What a binder needs at the tryptophan loop of an IraD/Gp25-like domain

The target is an IraD/Gp25-like domain-containing protein, and the most distinctive residue of its binding site is a tryptophan held in a loop. Greasy side chains lie around it, with several acidic ones close by. The binder is a small protein of 82 residues.

Target sequence: MTGLNDTDIRLTDAWELTRAADGDAPLCSGLDCLYQNIILEALTQPGDLFYDAAFGWGLYDFIQSEDGDLVRLEIAQRARLGLQRREVIVPESIEVEVSFSDDVFRLWCSFQFTDEESPRELNVVVSAVDVEVITV
Starting binder sequence: HRKYSKKQLAIILYLRIRYLAKKLGKKPEKVFKEIEENLDLESIFSQDVESISLYEYSEDGIEYIAIKFKLENGEEYVFSIR

That tryptophan is the target's Trp15. In the starting model, the binder's Lys7 packs against it while forming a salt bridge with the target's Asp130. Lys7 belongs to the binder's helix 1, which supplies most of the interface; helix 2 and strand 1 add the rest. Both the structures and the outcomes below are computed, not measured: each complex is a predicted model, judged at its interface. Each candidate carries one mutation and is compared with the incumbent, the best design so far.

1. Could Gln8 to Ile give the binder a tighter hold on the target? No, a looser hold is predicted, and the incumbent stays. Gln8 sits on helix 1 and packs against the target's Tyr60. The model of the Ile8 candidate is too uncertain to show what replaces that contact. One inference is that this spot beside a tyrosine suits a polar side chain better than a purely greasy one.

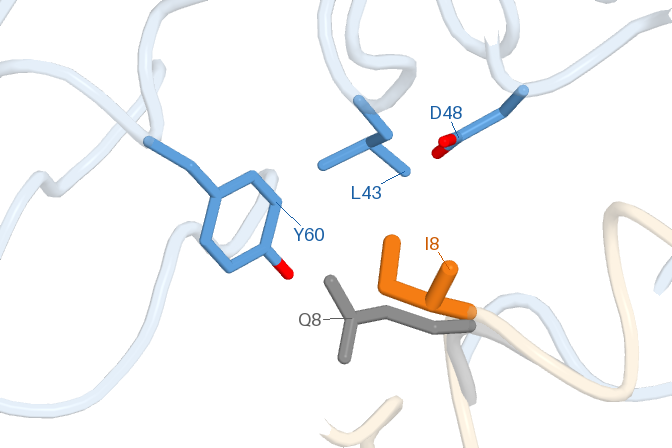
Gln8 to Ile, with the old side chain in gray, the new one in orange and the target's Leu43, Asp48 and Tyr60 in blue. Each close-up shows one of several predicted models, with close polar atoms joined by dashes; the discussion ignores those that don't recur across predictions.

2. Would the Phe32 to Glu variant bind the target less well than the incumbent? Yes, less well, by the prediction, so Phe32 remains. This helix 2 residue lays its aromatic ring on the target's Ile9 and Leu17. No reliable placement emerges for Glu32. The likely reason is simple: a negative charge is a poor partner for two greasy side chains.

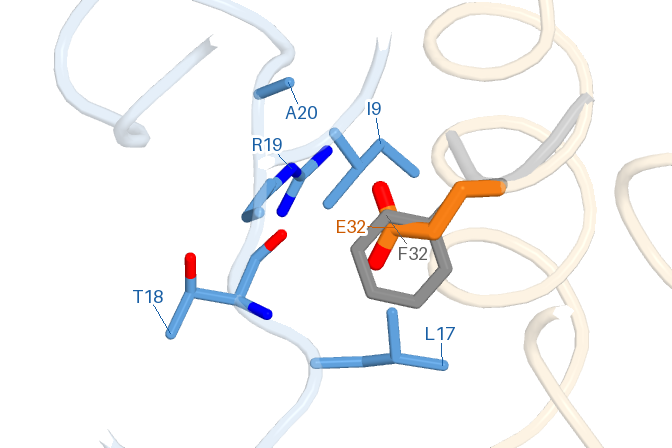
Phe32 to Glu, laid onto the earlier design's pose, near the target's Ile9, Leu17, Thr18, Arg19 and Ala20.

3. Could you be kind and say whether, after Tyr14 to Gln, the binder attaches to the target better than before? No, it is predicted to attach less well, and the mutation is dropped. Tyr14, in helix 1, hydrogen-bonds to the target's Asp8 and Gln36 and packs on Asp8, Ile9, Leu11, Leu17 and Leu40. Where Gln14 would settle is unclear. It is still polar, but it probably offers too little greasy surface to cover so many neighbors.

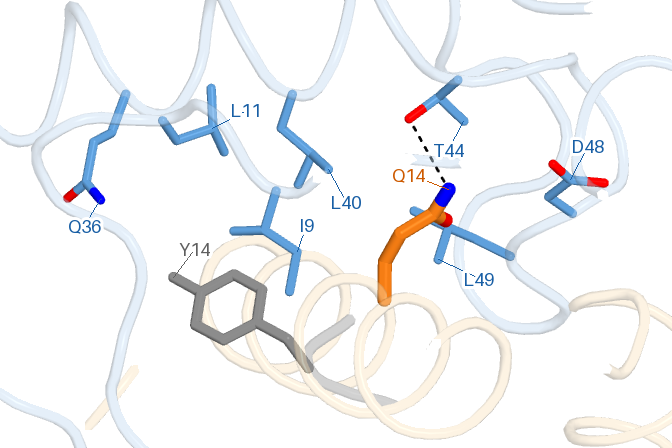
Tyr14 to Gln, with the target's Ile9, Leu11, Gln36, Leu40, Thr44, Asp48 and Leu49.

4. Does the Tyr14 to Met variant bind the target more tightly than the incumbent does? No, less tightly, according to the model, and Tyr14 stays. The contacts at stake are the same: hydrogen bonds to the target's Asp8 and Gln36, and broad packing over its greasy residues. Met14 has no dependable modelled position either. Met is greasy and flexible, but it has no charge or hydroxyl to offer Asp8, which may be what it lacks.

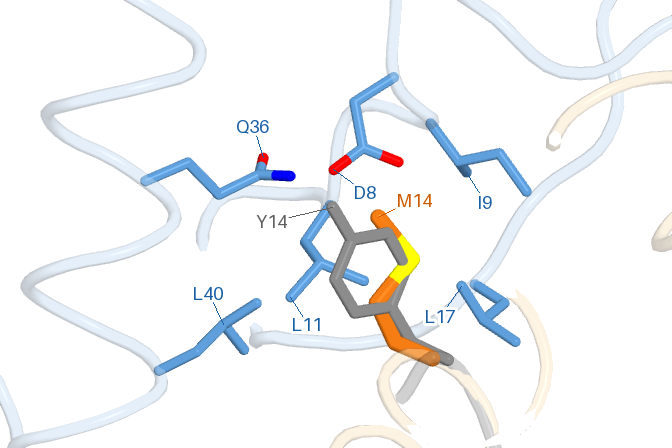
Tyr14 to Met, with the target's Asp8, Ile9, Leu11, Leu17, Gln36 and Leu40.

5. My supervisor asked me to check this, so I would be grateful for your help: is the Ile11 to Leu version a better binder than the incumbent? No, it's predicted to be a poorer binder, and it goes no further. Ile11 is a helix 1 residue that packs on the target's Leu40 and Leu43. The Leu11 model is not settled enough to read new contacts. Since Leu is equally greasy and the same size, the difference presumably lies in side-chain shape.

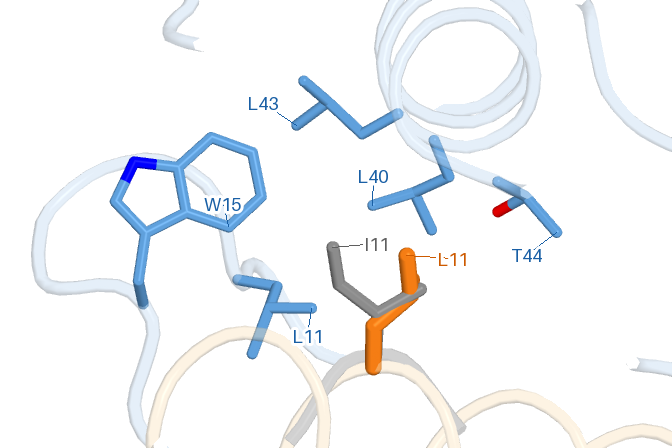
Ile11 to Leu, laid onto the earlier design's pose, near the target's Leu11, Trp15, Leu40, Leu43 and Thr44.

6. Could Arg16 to Asn give the binder a tighter hold on the target? Yes, a much tighter hold is predicted, and this candidate becomes the incumbent. In helix 1, Arg16 had a side-chain hydrogen bond to the backbone of the target's Asp48. Asn16 gives that up and only grazes Leu49 and Tyr51. Elsewhere, the binder's Ile12 now packs on Asp48 and Ser53 on Phe50, while Tyr19 and Leu54 let go of Phe50. The contacts alone hardly account for so large a gain; perhaps a smaller, uncharged side chain is easier to accommodate here.

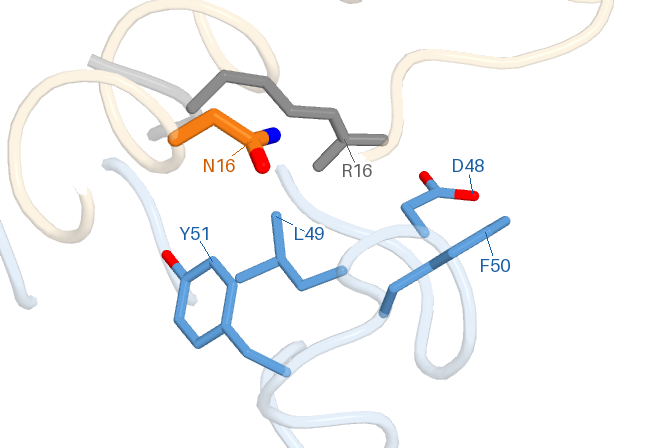
Arg16 to Asn, with the target's Asp48, Leu49, Phe50 and Tyr51.

7. Would the Tyr19 to Asn variant bind the target less well than the incumbent? Yes, far less well in the prediction, so Tyr19 is kept. Near the end of helix 1, Tyr19 packs on the target's Tyr51. Asn19 cannot be placed with confidence. The probable loss is aromatic surface: Asn is small and polar, with little to set against a tyrosine ring.

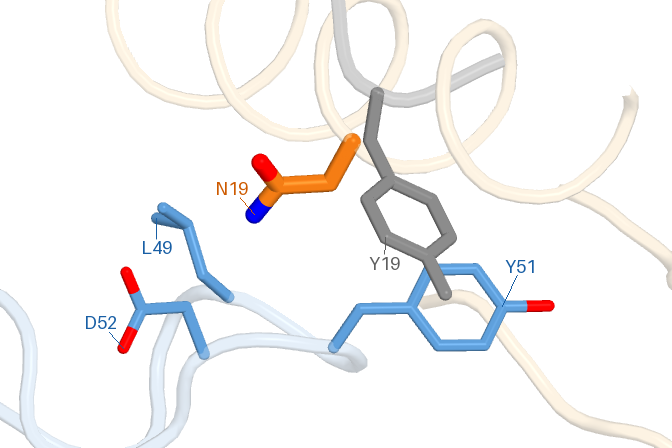
Tyr19 to Asn, with the target's Leu49, Tyr51 and Asp52.

8. Could you be kind and say whether, after Ile52 to Val, the binder attaches to the target better than before? No, about as before, the model suggests, and the incumbent is unchanged. Ile52 is on strand 1, where it just brushes the target's Asp48 and Phe50. Val52 keeps only a faint touch on Asp48. Trimming a little greasy bulk from such a marginal contact would be expected to matter little.

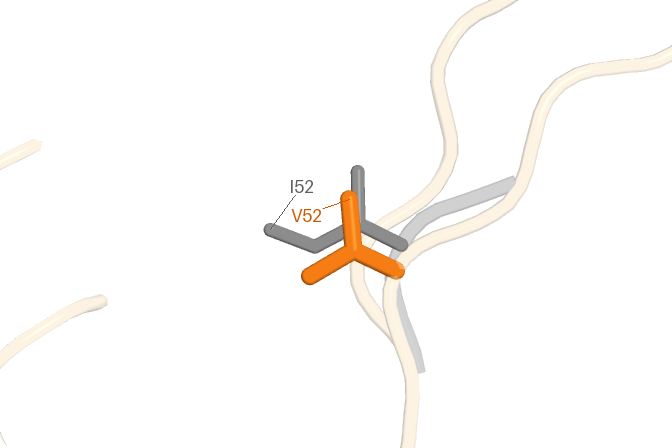
Ile52 to Val, a position with no target residue close enough to be drawn.

9. Does the Ala10 to Asn variant bind the target more tightly than the incumbent does? No, it is predicted to bind far less tightly, and Ala10 stays. This helix 1 residue makes only light contact with the target's Trp15, Glu16 and Leu17. The Asn10 model gives no trustworthy position. Light contact need not mean spare room: a larger, polar side chain may simply not fit between helix and loop.

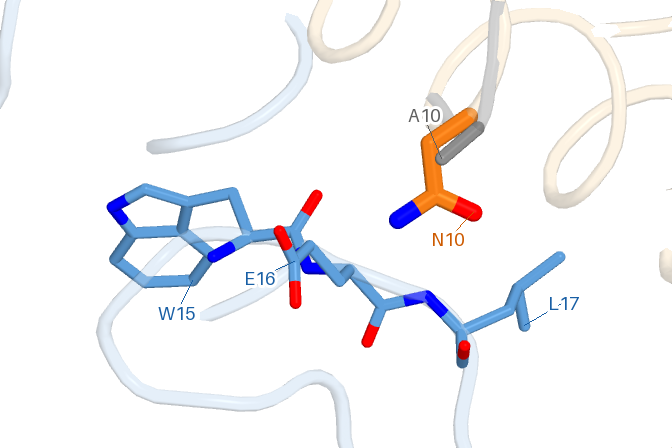
Ala10 to Asn, laid onto the earlier design's pose, near the target's Trp15, Glu16 and Leu17.

10. My supervisor asked me to check this too, so I would be grateful for your help: is the Lys27 to His version a better binder than the incumbent? No, they're predicted to be on par, and Lys27 is retained. It lies in the loop before helix 2 and has no lasting contact with the target. His27 manages a slight touch on the target's Thr7. With so little contact before or after, a neutral result is unsurprising.

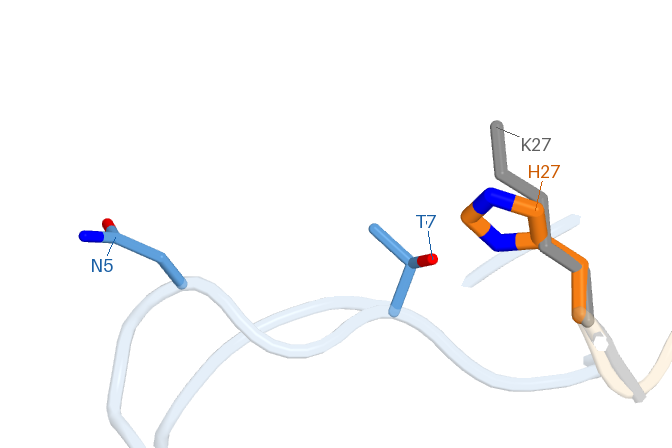
Lys27 to His, with the target's Asn5 and Thr7.

11. Could Ile12 to Thr give the binder a tighter hold on the target? No, a much looser hold is predicted, and the mutation is set aside. Ile12, on helix 1, packs against the target's Asp48. Thr12 makes no steady contact with the target at all. Thr is smaller and more polar than Ile, so the likely cost is lost greasy bulk.

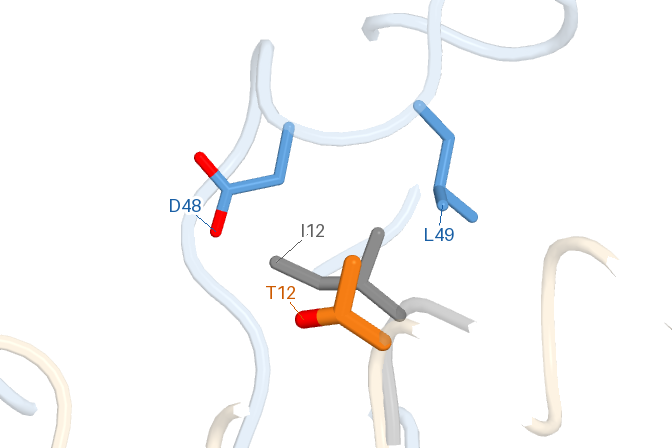
Ile12 to Thr, with the target's Asp48 and Leu49.

12. Would the Asn16 to Asp variant bind the target less well than the incumbent? Yes, less well, the prediction says, and Asn16 holds its place. Asn16 only skims the target's Leu49 and Tyr51. Asp16 looks richer on paper: its side chain and its backbone each hydrogen-bond to Tyr51, and the binder's Leu54 now packs there too. The contacts therefore don't explain the drop. One possibility is that a full charge is costly to bury here, which would also fit the earlier Arg.

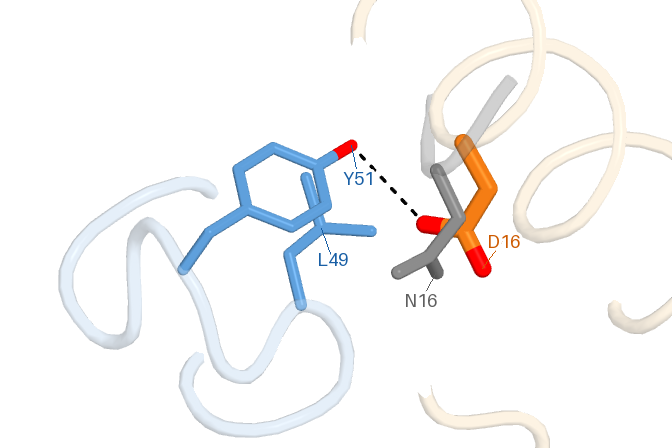
Asn16 to Asp, with the target's Leu49 and Tyr51.

13. Could you be kind and say whether, after Pro28 to Trp, the binder attaches to the target better than before? No, it is expected to attach less well, so Pro28 remains. At the start of helix 2, Pro28 packs on the target's Ile9. Trp28 packs on Thr18 instead, the whole pose shifts, and the binder's Phe32 loses its own contact with Ile9. The much bulkier side chain probably pushes its surroundings out of place.

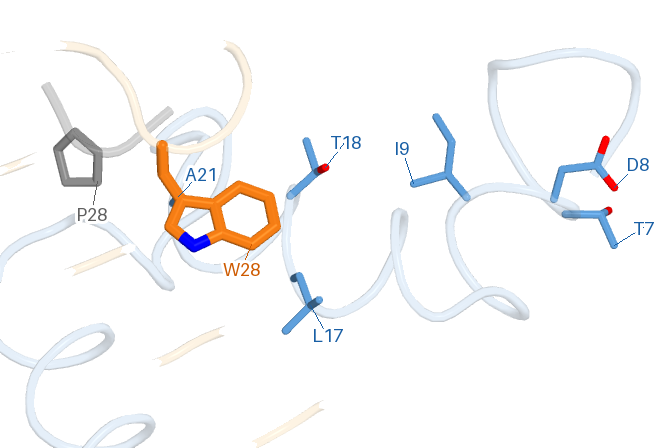
Pro28 to Trp, with the target's Thr7, Asp8, Ile9, Leu17, Thr18 and Ala21.

14. Does the Tyr14 to Lys variant bind the target more tightly than the incumbent does? Yes, more tightly, by the prediction, and it becomes the new incumbent. Tyr14 gives up its hydrogen bonds to the target's Asp8 and Gln36 and its packing on Ile9. Lys14 forms a salt bridge with Asp8 and still packs on Leu11, Leu17 and Leu40; the binder's Leu15 also comes to pack on Leu40. Lys plausibly suits the spot because it pairs a positive charge with a long greasy stem.

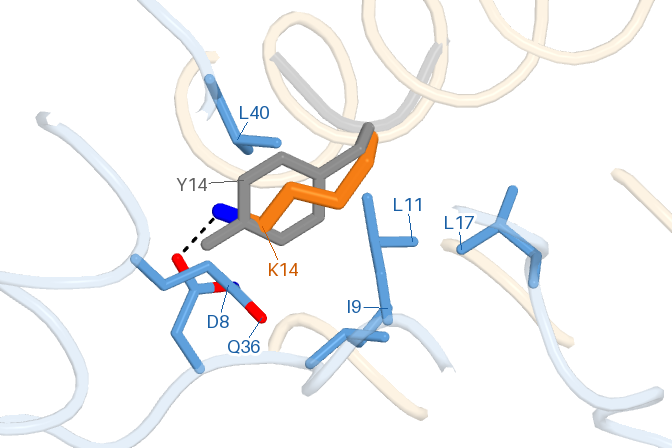
Tyr14 to Lys, with the target's Asp8, Ile9, Leu11, Leu17, Gln36 and Leu40.

15. My supervisor has one more for me, so I would be grateful for your help: is the Lys14 to Arg version a better binder than the incumbent? No, it's predicted to be a poorer binder, and Lys14 stays. Arg14 keeps the packing on the target's Leu11, Leu17 and Leu40 and adds Ile9. Its side chain, however, hydrogen-bonds to the backbone of Ile9, and the salt bridge with Asp8 is gone. Losing that charge pairing is the likeliest cost.

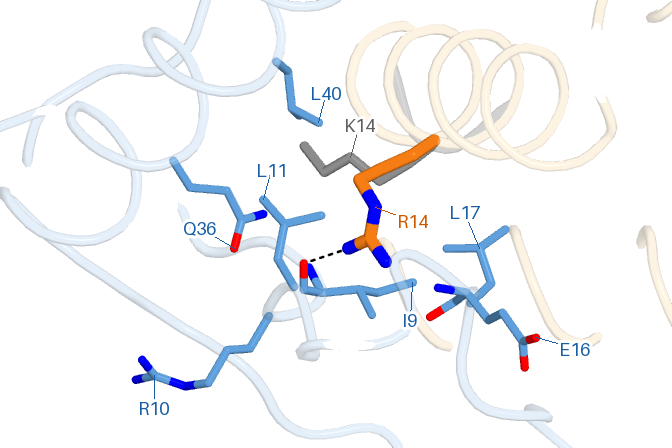
Lys14 to Arg, with the target's Ile9, Arg10, Leu11, Glu16, Leu17, Gln36 and Leu40.

16. Could Ile11 to Phe give the binder a tighter hold on the target? No, a far looser hold is predicted, and Ile11 is kept. Phe11 still packs on the target's Leu40 and Leu43 and reaches Leu11 and Trp15 as well. Yet the binder's Lys7 loses its hydrogen bond to the backbone of Val131, even as Ile17 gains packing on Ile9. The larger ring may crowd a snug spot and disturb its neighbors.

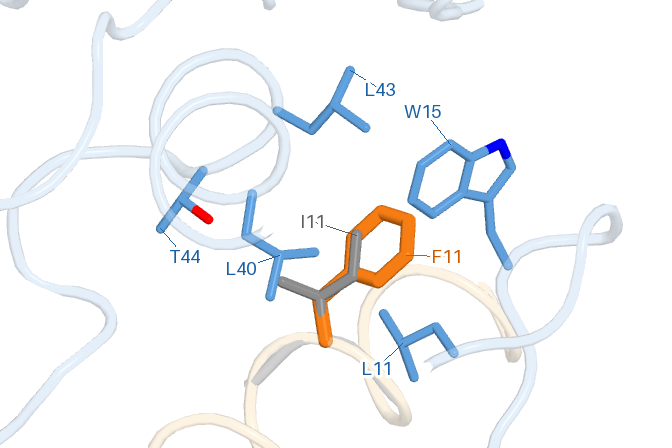
Ile11 to Phe, with the target's Leu11, Trp15, Leu40, Leu43 and Thr44.

17. Would the Lys33 to Arg variant bind the target less well than the incumbent? No, about as well, in the model, and the incumbent stands. Lys33, on helix 2, has no steady target contact. Arg33 gains a salt bridge with the target's Asp24 but also comes close to Arg19, which carries the same positive charge. The attraction and the repulsion may roughly cancel.

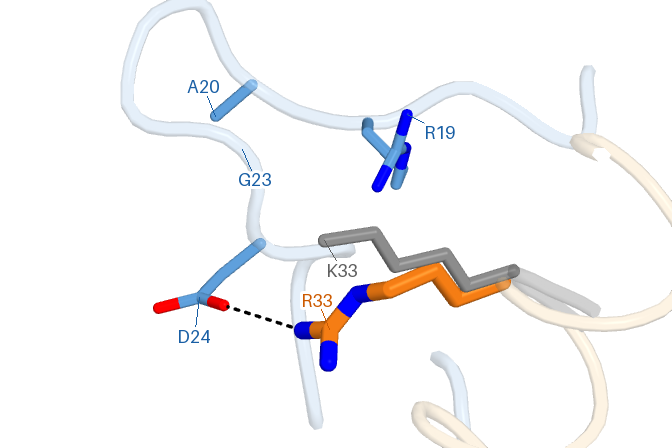
Lys33 to Arg, with the target's Arg19, Ala20, Gly23 and Asp24.

18. Could you be kind and say whether, after Ser53 to Asn, the binder attaches to the target better than before? No, about as before, by the prediction, and Ser53 stays. On strand 1, Ser53 makes only a glancing contact with the target's Phe50, and Asn53 does the same. One small polar side chain replaces another, so little changes.

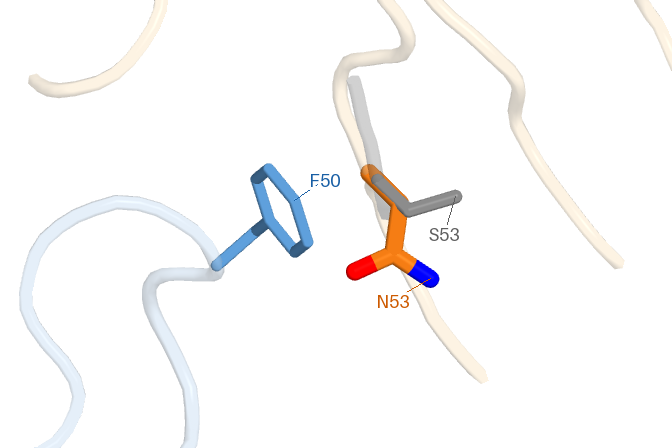
Ser53 to Asn, with the target's Phe50.

The best design overall is thus the starting binder with Arg16 to Asn and Tyr14 to Lys, and it is predicted to bind far better than the start.

Final binder sequence: HRKYSKKQLAIILKLNIRYLAKKLGKKPEKVFKEIEENLDLESIFSQDVESISLYEYSEDGIEYIAIKFKLENGEEYVFSIR

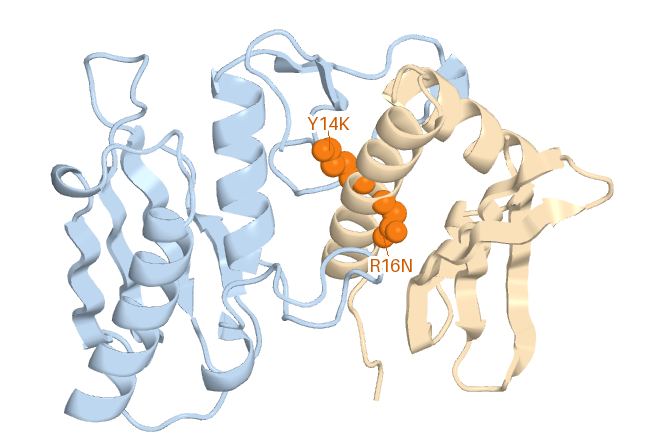
The whole final complex, with the target in pale blue, the binder in pale orange and the side chains that differ from the start as orange spheres.

What does this target want from a binder? The predictions favor a helix 1 that is greasy where it meets leucines and positively charged where it meets acids. Position 14 does both jobs, and Lys does them best among the side chains tried, though Gln and Met were tested before Asn16 was in place. Position 11 favors Ile over both Leu and Phe, so shape and size seem to matter there as much as greasiness. Position 12 also favors Ile, position 19 an aromatic Tyr, and position 10 the small Ala.

Position 16 favors neutral Asn over either charge, even when the charged residue makes more hydrogen bonds. On helix 2, the predictions favor aromatic Phe at 32 and compact Pro at 28. Position 8 favors Gln over Ile. Lys7, beside Trp15 and Asp130, looks valuable in the models but was never varied. Positions 27, 33, 52 and 53 tolerated the single changes tried. What to avoid, then, is a charge set against greasy residues, extra bulk in tight places, and the assumption that more contacts always mean a better predicted binder.